The target was a thioredoxin-like protein from Nitrososphaeria.

Target sequence: MKDLNQGELASATSGKNSLILFYADWCYYCKSFIPIFENSIKNLNDNTVLIGSVKLNEDENPLWDKYGINAVPTLIAFSKNKIQHRRDAKKGVGLTRRDIEAILSNIGAKS

Starting nanobody, numbered sequentially along the chain: QVQLQESGGGLVQAGGSLRLSCAASGSTSGIENMGWYRQAPGKEREFVATINRDGGTIYADSVKGRFTISRDNAKNTVYLQMNSLKPEDTAVYYCAVALNEIGLRGGGRPYWGQGTQVTVSS

Predicted complex (target, then binder):
């Protein structure tokens, strides 16, 4: 999984299917979740979903507002510049494997 | 308002050990997460280790097996035991504490210390 720059993110979100992890490197639940997410996607048998990550270390990053992100880690599935599904971190929990399973199921990626 | 004071940095020969400490003061009752980051000259600040209130730890791959993070909740102090030090570990080490384990915009960023220099000579 690689961090996307602004142009790469624009290409990914405009495509048919993308799954983007938004995170901050100072965020504890982000640090605990990333290995779980990476392990889950490496076993994925679906080459039609572009998977990447975006670092939101700074409050001034406009992507917080652009995608209505108030907490990280956040998973967002995009298709053709539209948010299709999302999983937002919950206080005390963050994101879990169940959140990965749910969003992958919703976009049909396990087939 | 949280204030952080690092200590324990210095000059050490390769293979040596140092123990960093960081004491938090001020409005400390809400601290959930404490950790260490470092920045070498000409490089971006990078994650070293973090520990949550319950003692769960996460380490960067580059320090696993050599560094141990611990905390004393009664003293609001986090420690970094650094063993088997290498010249590549030379950096300013920053303490960081956070009131949340999730990253919240505007309220989730950690408080940062001023940094303490660690220099590892060959």
């Amino acid at each position: 999984m690689k961090d996307l720059n602004q142009g790469e993110l624009a290409s990914a979100t405009s495509g048919k299917n993308s799954l983007i992890l938004f995170y901050a490197d100072w965020c504890y639940y982000c640090k605990s979740f990333i290995p779980i997410f990476e392990n889950s996607i490496k076993n994925l048998n679906d080459n039609t979903v572009l998977i990447g990550s975006v670092k939101l270390n700074e409050d001034e990053n406009p992507l917080w507002d652009k995608y209505g992100i108030n907490a990280v880690p956040t998973l967002i599935a995009f298709s053709k510049n539209k948010i299709q599904h999302r999983r937002d971190a919950k206080k005390g929990v963050g994101l879990t494997r169940r959140d990965i399973e749910a969003i992958l199921s919703n976009i049909g990626a396990k087939s | 308002q949280v204030q952080l004071q690092e200590s324990g940095g210095g000059l050490v020969q390769a293979g040596g050990s140092l123990r960093l400490s960081c004491a938090a003061s001020g409005s400390t009752s809400g601290i959930e997460n404490m950790g260490w980051y470092r920045q070498a000259p000409g490089k971006e600040r990078e994650f070293v280790a973090t520990i949550n209130r319950d003692g769960g730890t996460i380490y960067a791959d580059s320090v696993k097996g050599r560094f141990t993070i611990s905390r004393d909740n009664a003293k609001n102090t986090v420690y970094l035991q650094m063993n088997s030090l290498k010249p590549e570990d030379t950096a300013v080490y920053y303490c960081a504490v956070a009131l949340n384990e999730i990253g919240l915009r505007g309220g989730g960023r950690p408080y940062w210390g001023q940094g303490t220099q660690v220099t590892v000579s060959s």

Every structure and outcome here reflects how a computer model saw the interface, and none comes from an experiment.

The first design, N100D/R105K, ranked better than the starting nanobody. Both positions lie in the binder's CDR3 loop. Asn100 had only grazed the target's Lys91, whereas the negatively charged Asp100 formed a salt bridge with it. Lys105 kept the arginine's salt bridge to the target's Asp65, its packing on Trp64 and its backbone hydrogen bond with Asn70, though hydrogen bonds from binder positions 105 and 106 to Asp59 disappeared. The new charge pair was a plausible source of the gain, but the changes came together, so neither could take the credit. This became the working design.

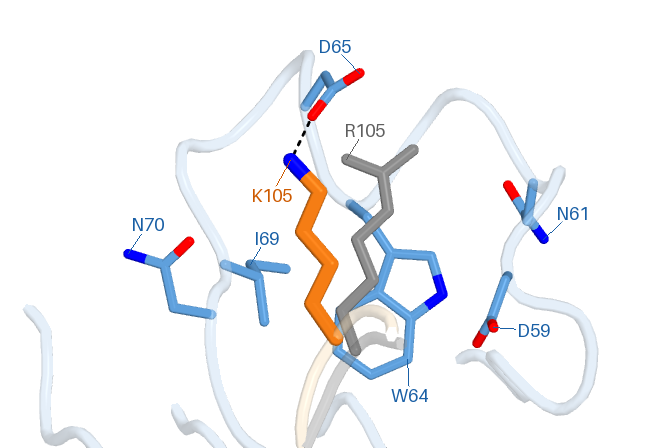
R105K near the target's Asp59, Trp64, Asp65 and Asn70, with the old side chain in gray, the new one in orange and target residues in blue. Throughout, dashed lines are the polar contacts of just the one model drawn; a bond that most other predictions lack is treated as absent in the text.

N33F/D100Y ranked far worse. Asn33, in CDR1, had rested against the target's Tyr28, and Asp100 had paired with Lys91. With aromatic rings at both positions, the binder had no reliable predicted placement. Tyrosine cannot form a salt bridge, and both replacements added bulk, but their effects could not be separated here.

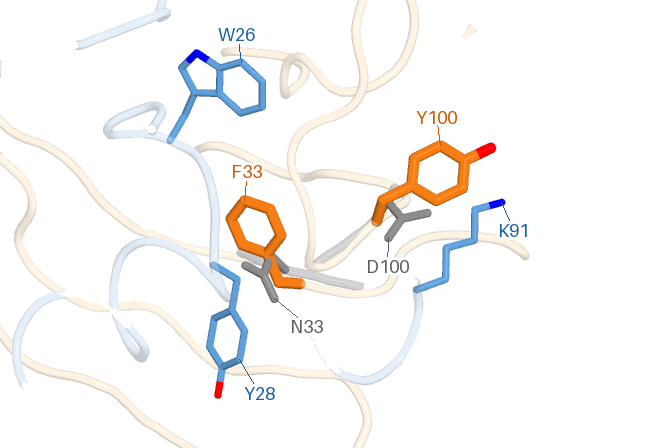
N33F/D100Y with the target's Trp26, Tyr28 and Lys91.

L104N/G106S, in CDR3, was predicted to diminish binding. Leu104 had lightly brushed the target's Trp26, Trp64, Asn70 and Ala71, and the more polar Asn104 no longer reached Trp64. Ser106 lost glycine's faint contact with Asp59, and the binder's Lys105 stopped packing on Asn70. Such small losses suggested that these residues might matter partly by shaping the loop.

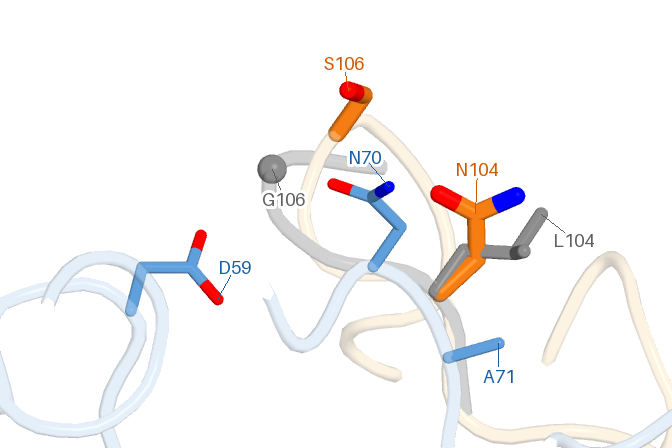
L104N/G106S beside the target's Asp59, Asn70 and Ala71.

On its own, N33F ranked worse than the working design. Phe33 packed on the target's Tyr28 just as asparagine had, so the larger ring found no new partner, and the contacts did not explain the decline. The penalty was milder than for N33F/D100Y, which suggested that replacing Asp100 had added to the damage there.

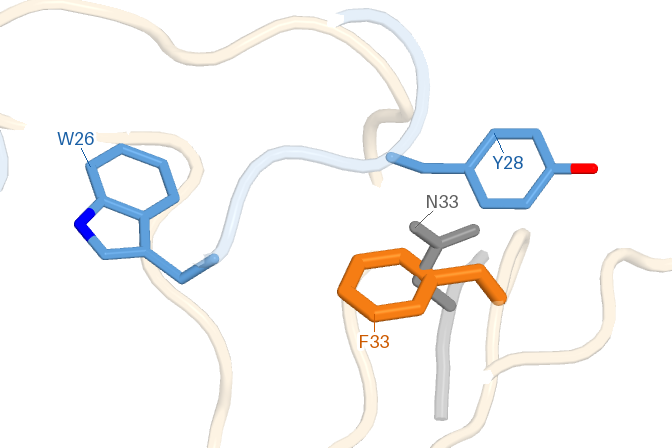
N33F next to the target's Trp26 and Tyr28.

Predicted affinity was much lower with N52Y. In CDR2, Asn52 had both packed against the target's Tyr28 and hydrogen-bonded to it. With tyrosine there, the prediction did not settle on a trustworthy complex. A short amide can make a hydrogen bond at close range, where a long, rigid ring may simply not fit.

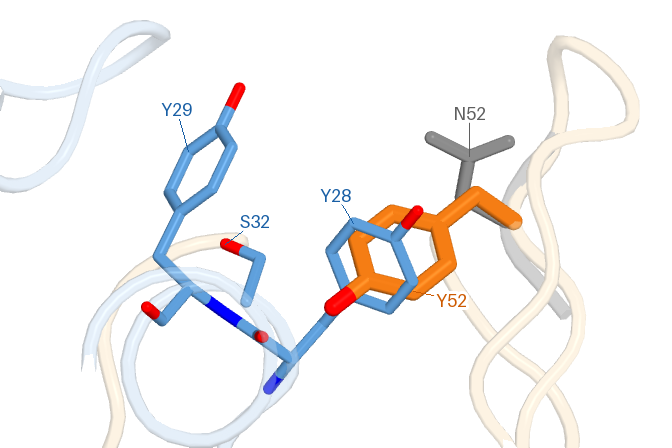
N52Y laid onto the earlier design's pose, near the target's Tyr28, Tyr29 and Ser32.

T50W, also in CDR2, was predicted to boost binding. Thr50 had packed only on the target's Tyr28, while Trp50 reached Lys31 as well. The broad face of a tryptophan suits both an aromatic neighbor and the hydrocarbon stem of a lysine. That wider coverage apparently outweighed the loss of the binder's Glu101 backbone hydrogen bond to Tyr28 and of its Arg109 packing on Asp59. Trp50 joined the working design.

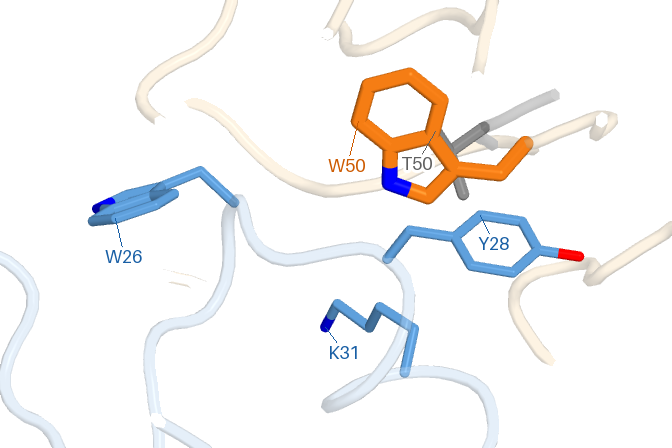
T50W among the target's Trp26, Tyr28 and Lys31.

G103W ranked far worse. Gly103 in CDR3 had made a backbone-to-backbone hydrogen bond with the target's Val72, and the tryptophan version could not be placed with confidence. Glycine lets a chain approach closely and adopt angles that other residues resist, and either property could have been needed here.

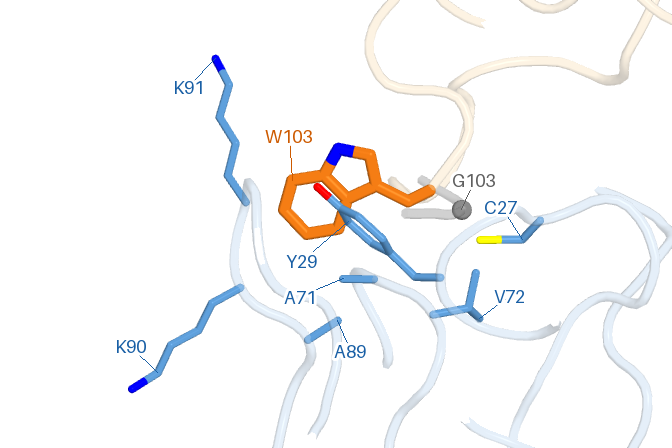
G103W with the target's Cys27, Tyr29, Ala71, Val72 and Lys91.

With E101Y, predicted affinity fell sharply. Glu101 in CDR3 had packed on the target's Tyr28 and Tyr29, hydrogen-bonding to Tyr29 through both backbone and side chain. Tyr101 lost the side-chain bond but kept the rest and added a backbone bond to Tyr28. Elsewhere, the binder's Trp50 traded the target's Lys31 for Trp26, and its Arg109 gained packing on Asp59 but lost a hydrogen bond to Asn57. The ring may have nudged the interface out of position, although this mixed exchange did not account for so large a drop.

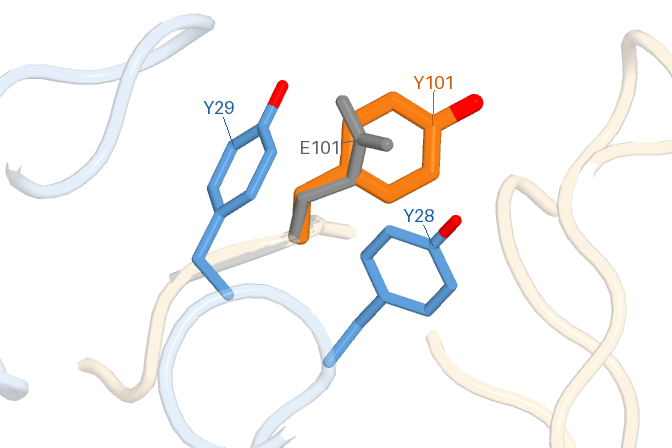
E101Y against the target's Tyr28 and Tyr29.

P110V was predicted to diminish binding greatly. Valine still packed on the target's Trp26, as this CDR3 proline had. The losses fell next door, where the binder's Arg109 gave up its packing on Trp26, its hydrogen bond to the Asn57 backbone and its salt bridge with Asp59. Proline's ring restricts the backbone, and that stiffness had probably held the arginine in place.

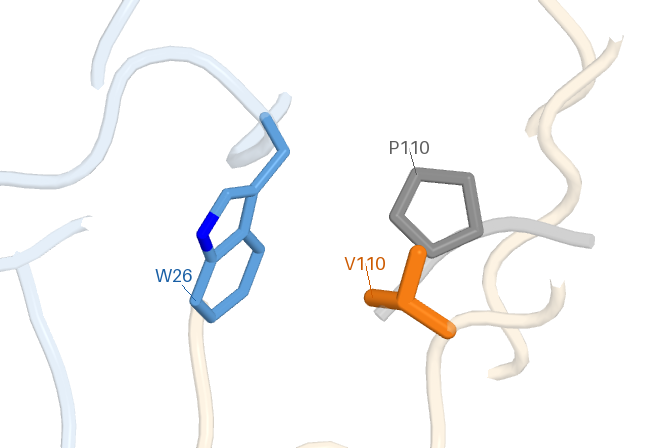
P110V beside the target's Trp26.

The design carrying G103D ranked far worse. No dependable complex emerged to compare with the glycine's backbone bond to the target's Val72. Aspartate is small and charged where tryptophan is large and mostly nonpolar, so their shared result suggested that position 103 had little tolerance for a side chain.

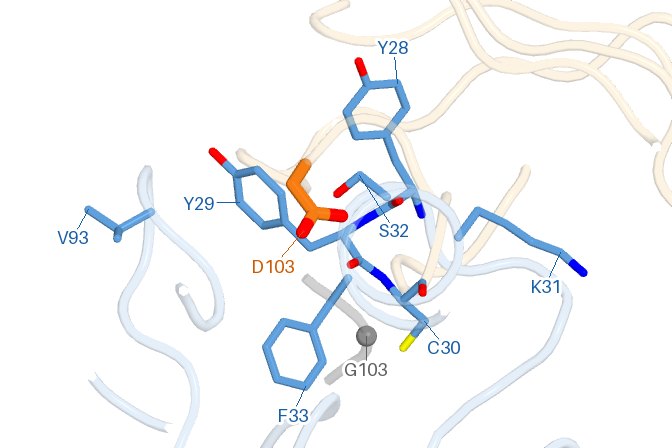
G103D laid onto the earlier design's pose, near the target's Tyr28, Tyr29, Cys30 and Phe33.

Predicted affinity was lower for L104E. The leucine's light contacts around the target's Trp26, Trp64, Asn70 and Ala71 gave way to a salt bridge with Lys91, while the binder's Trp50 lost its packing on Lys31. A new salt bridge was therefore no guarantee of a gain, perhaps because Asp100 already offered Lys91 a partner. Both designs with a polar residue at 104 had now fallen short, hinting that leucine's hydrophobic character was useful.

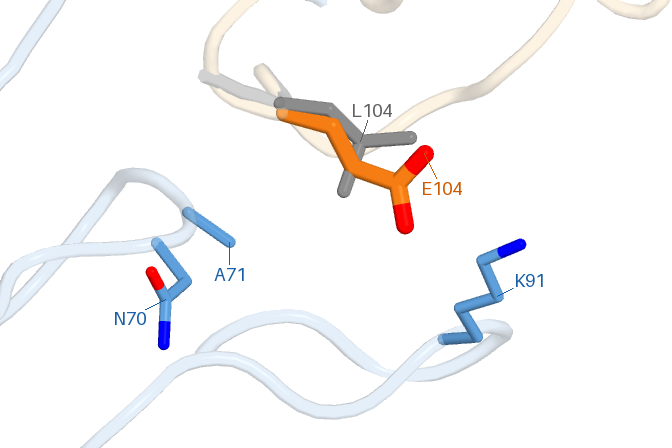
L104E with the target's Asn70, Ala71 and Lys91.

E101P/K105D ranked about the same as the working design. The binder, however, sat differently on the target. Pro101 lacked glutamate's contacts with the target's Tyr28 and Tyr29 and made a backbone hydrogen bond to Lys91. Asp105 merely brushed Tyr29, abandoning lysine's contacts with Trp64, Asp65 and Asn70. An aspartate would be expected to repel Asp65, which may have encouraged the move. The tie thus said little about whether the original arrangement could tolerate either change, and neither was kept.

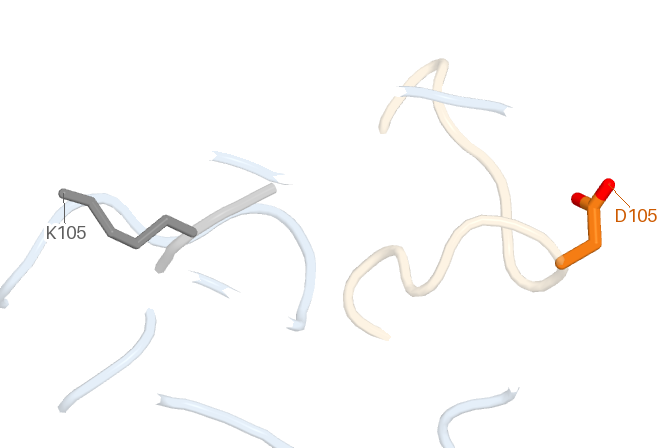
K105D, with the old binder laid onto the new pose and no target residue close enough to be drawn.

N52Y, tried again with Trp50 now present, ranked far worse. Asn52 had still been packing on and hydrogen-bonding to the target's Tyr28, and its replacement again left the binder's position uncertain. The repeat strengthened the inference that this spot suited a compact polar residue.

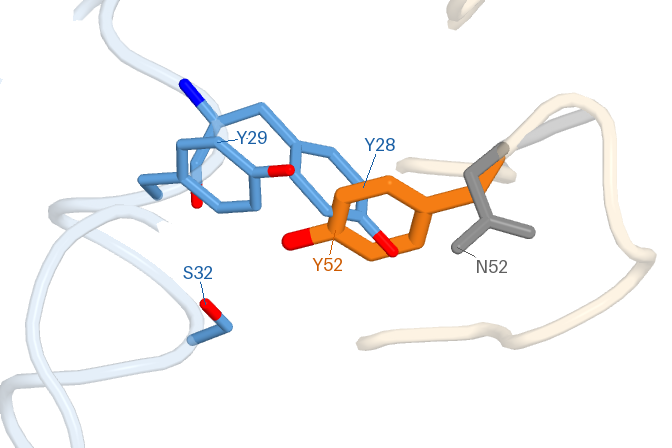
N52Y laid onto the earlier design's pose, with the target's Tyr28, Tyr29 and Ser32.

Predicted affinity was higher with E101S, and it became part of the working design. Serine kept the packing on the target's Tyr28 and Tyr29 and the backbone hydrogen bond with Tyr29, losing only glutamate's side-chain bond. Since no contact was gained, the benefit was not obvious from the contacts. A small, neutral residue might have fitted beside the tyrosines more easily than a charged glutamate or a bulky ring.

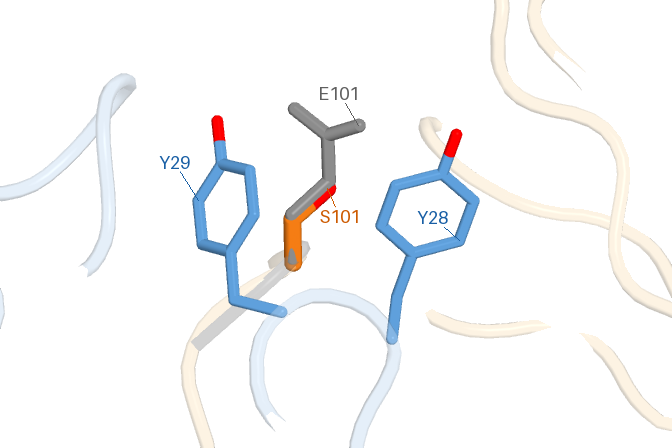
E101S next to the target's Tyr28 and Tyr29.

K105R left predicted affinity essentially unchanged and was not adopted. Arginine preserved the salt bridge with the target's Asp65, the packing on Trp64 and the backbone bond with Asn70. It exchanged packing on Asn70 for packing and a hydrogen bond at Asp59. Either long, positive side chain seemed to serve, which hinted in hindsight that N100D had driven the first design's gain.

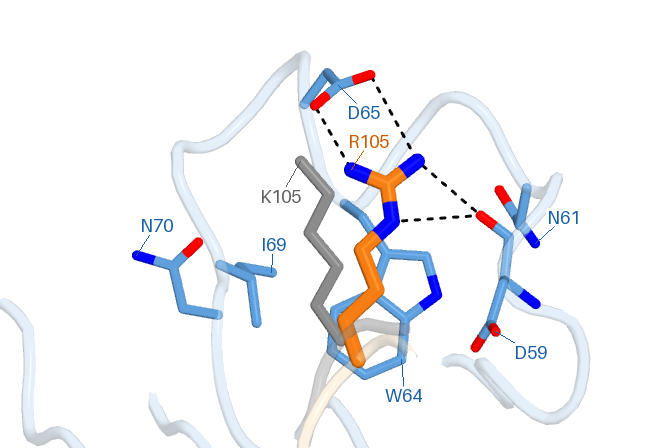
K105R among the target's Asp59, Trp64, Asp65 and Asn70.

P110G ranked far worse. Glycine made no lasting contact where proline had packed on the target's Trp26, and the binder's Arg109 again lost its hold on Trp26 and Asn57. New contacts from the binder's Trp50 to Trp26, Ser101 to Tyr28 and Ile102 to Ala89 did not compensate. Valine had kept the packing at 110 and glycine had not, yet both unsettled Arg109, pointing to proline's rigidity as the important property.

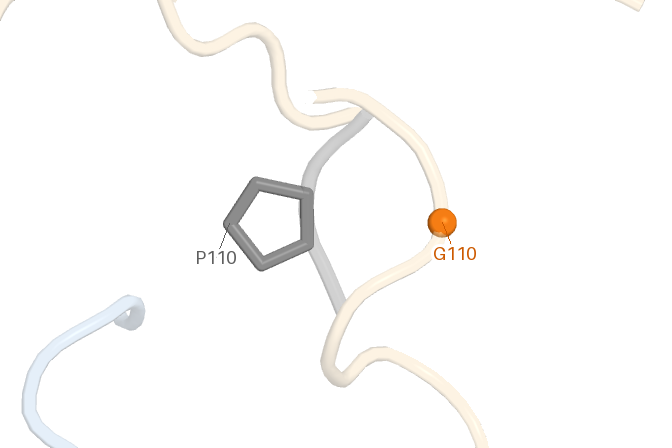
P110G, with the old binder laid onto the new pose and no target residue near enough to be drawn.

Together, N33F/K105R were predicted to boost binding, and both entered the working design. Phe33 packed on the target's Tyr29 as well as Tyr28, while Arg105 made the same contacts as lysine. CDR3 also rearranged: the binder's Asp100 gained a hydrogen bond from its backbone to Tyr29, and Ile102 gained packing on Trp26 and Cys27. Ser101 lost its Tyr28 packing and Tyr29 bond, and Asn52 stopped packing on Tyr28. K105R alone had been neutral, and N33F had hurt before Trp50 and Ser101 arrived. The ring's value thus appeared to depend on its surroundings, possibly including Arg105.

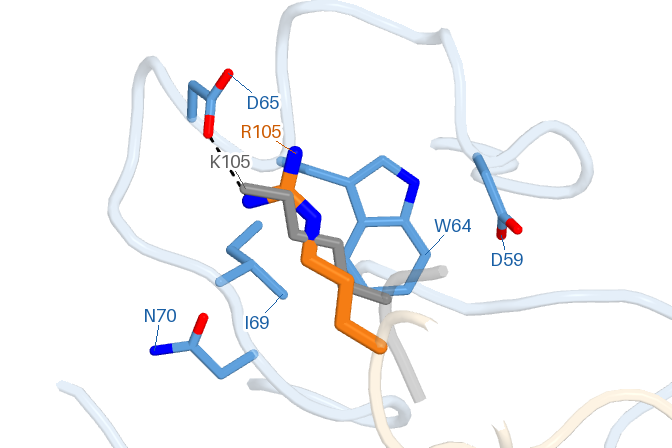
K105R with the target's Asp59, Trp64, Asp65 and Asn70.

S101L/R105Q lowered predicted affinity steeply. Ser101 had by then only skimmed the target's Lys91, whereas Arg105 engaged Trp64, Asp65 and Asn70. The variant had no convincing placement. Glutamine lacks the charge for a salt bridge with Asp65, and leucine may have crowded the loop, but the blame could not be divided between them.

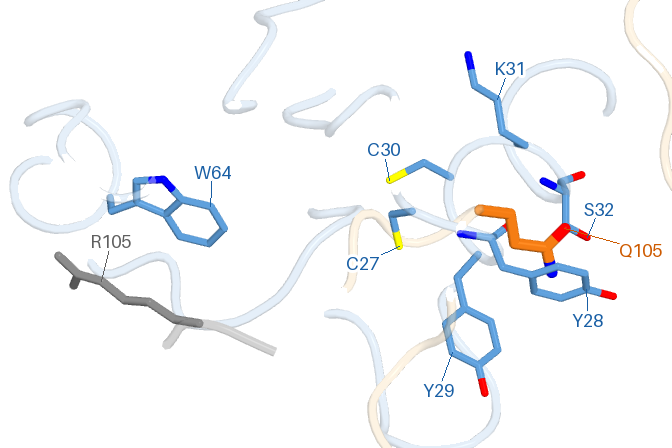
R105Q laid onto the earlier design's pose, near the target's Tyr28, Tyr29, Lys31 and Trp64.

The best design overall carried N33F/T50W/N100D/E101S, with position 105 back at its original arginine. It ranked far better than the starting nanobody, and its interface was predicted with confidence.

Final sequence: QVQLQESGGGLVQAGGSLRLSCAASGSTSGIEFMGWYRQAPGKEREFVAWINRDGGTIYADSVKGRFTISRDNAKNTVYLQMNSLKPEDTAVYYCAVALDSIGLRGGGRPYWGQGTQVTVSS

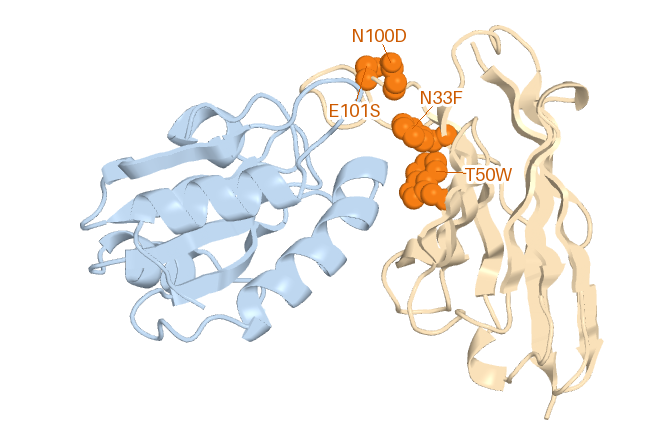
The whole final complex, with the target in pale blue, the binder in pale orange and side chains that differ from the start as orange spheres.

The predictions favored a binder that covered the target's aromatic patch of Trp26, Tyr28 and Tyr29, along with nearby Lys31. Tryptophan at binder position 50 suited this surface, as did phenylalanine at 33 in the right surroundings. Ile58, Ile102 and the framework's Tyr37 and Phe47 also packed there, though they were never varied. Compact residues were preferred at 52, where asparagine hydrogen-bonded to Tyr28, and at 101, where serine did best.

Around that patch, the predictions favored long, positive side chains at binder positions 105 and 109, facing the target's Asp65 and Asp59. They also favored Asp100, although its early salt bridge with Lys91 was absent from the final complex, where the binder's Leu104 packed on that lysine. Gly103 and Pro110 appeared essential to the shape of CDR3, the first bonding to the target's Val72 backbone and the second resting on Trp26 and supporting Arg109. The changes to avoid, by these predictions, were replacing either of those residues, putting tyrosine at 52 or 101, and making 104 polar.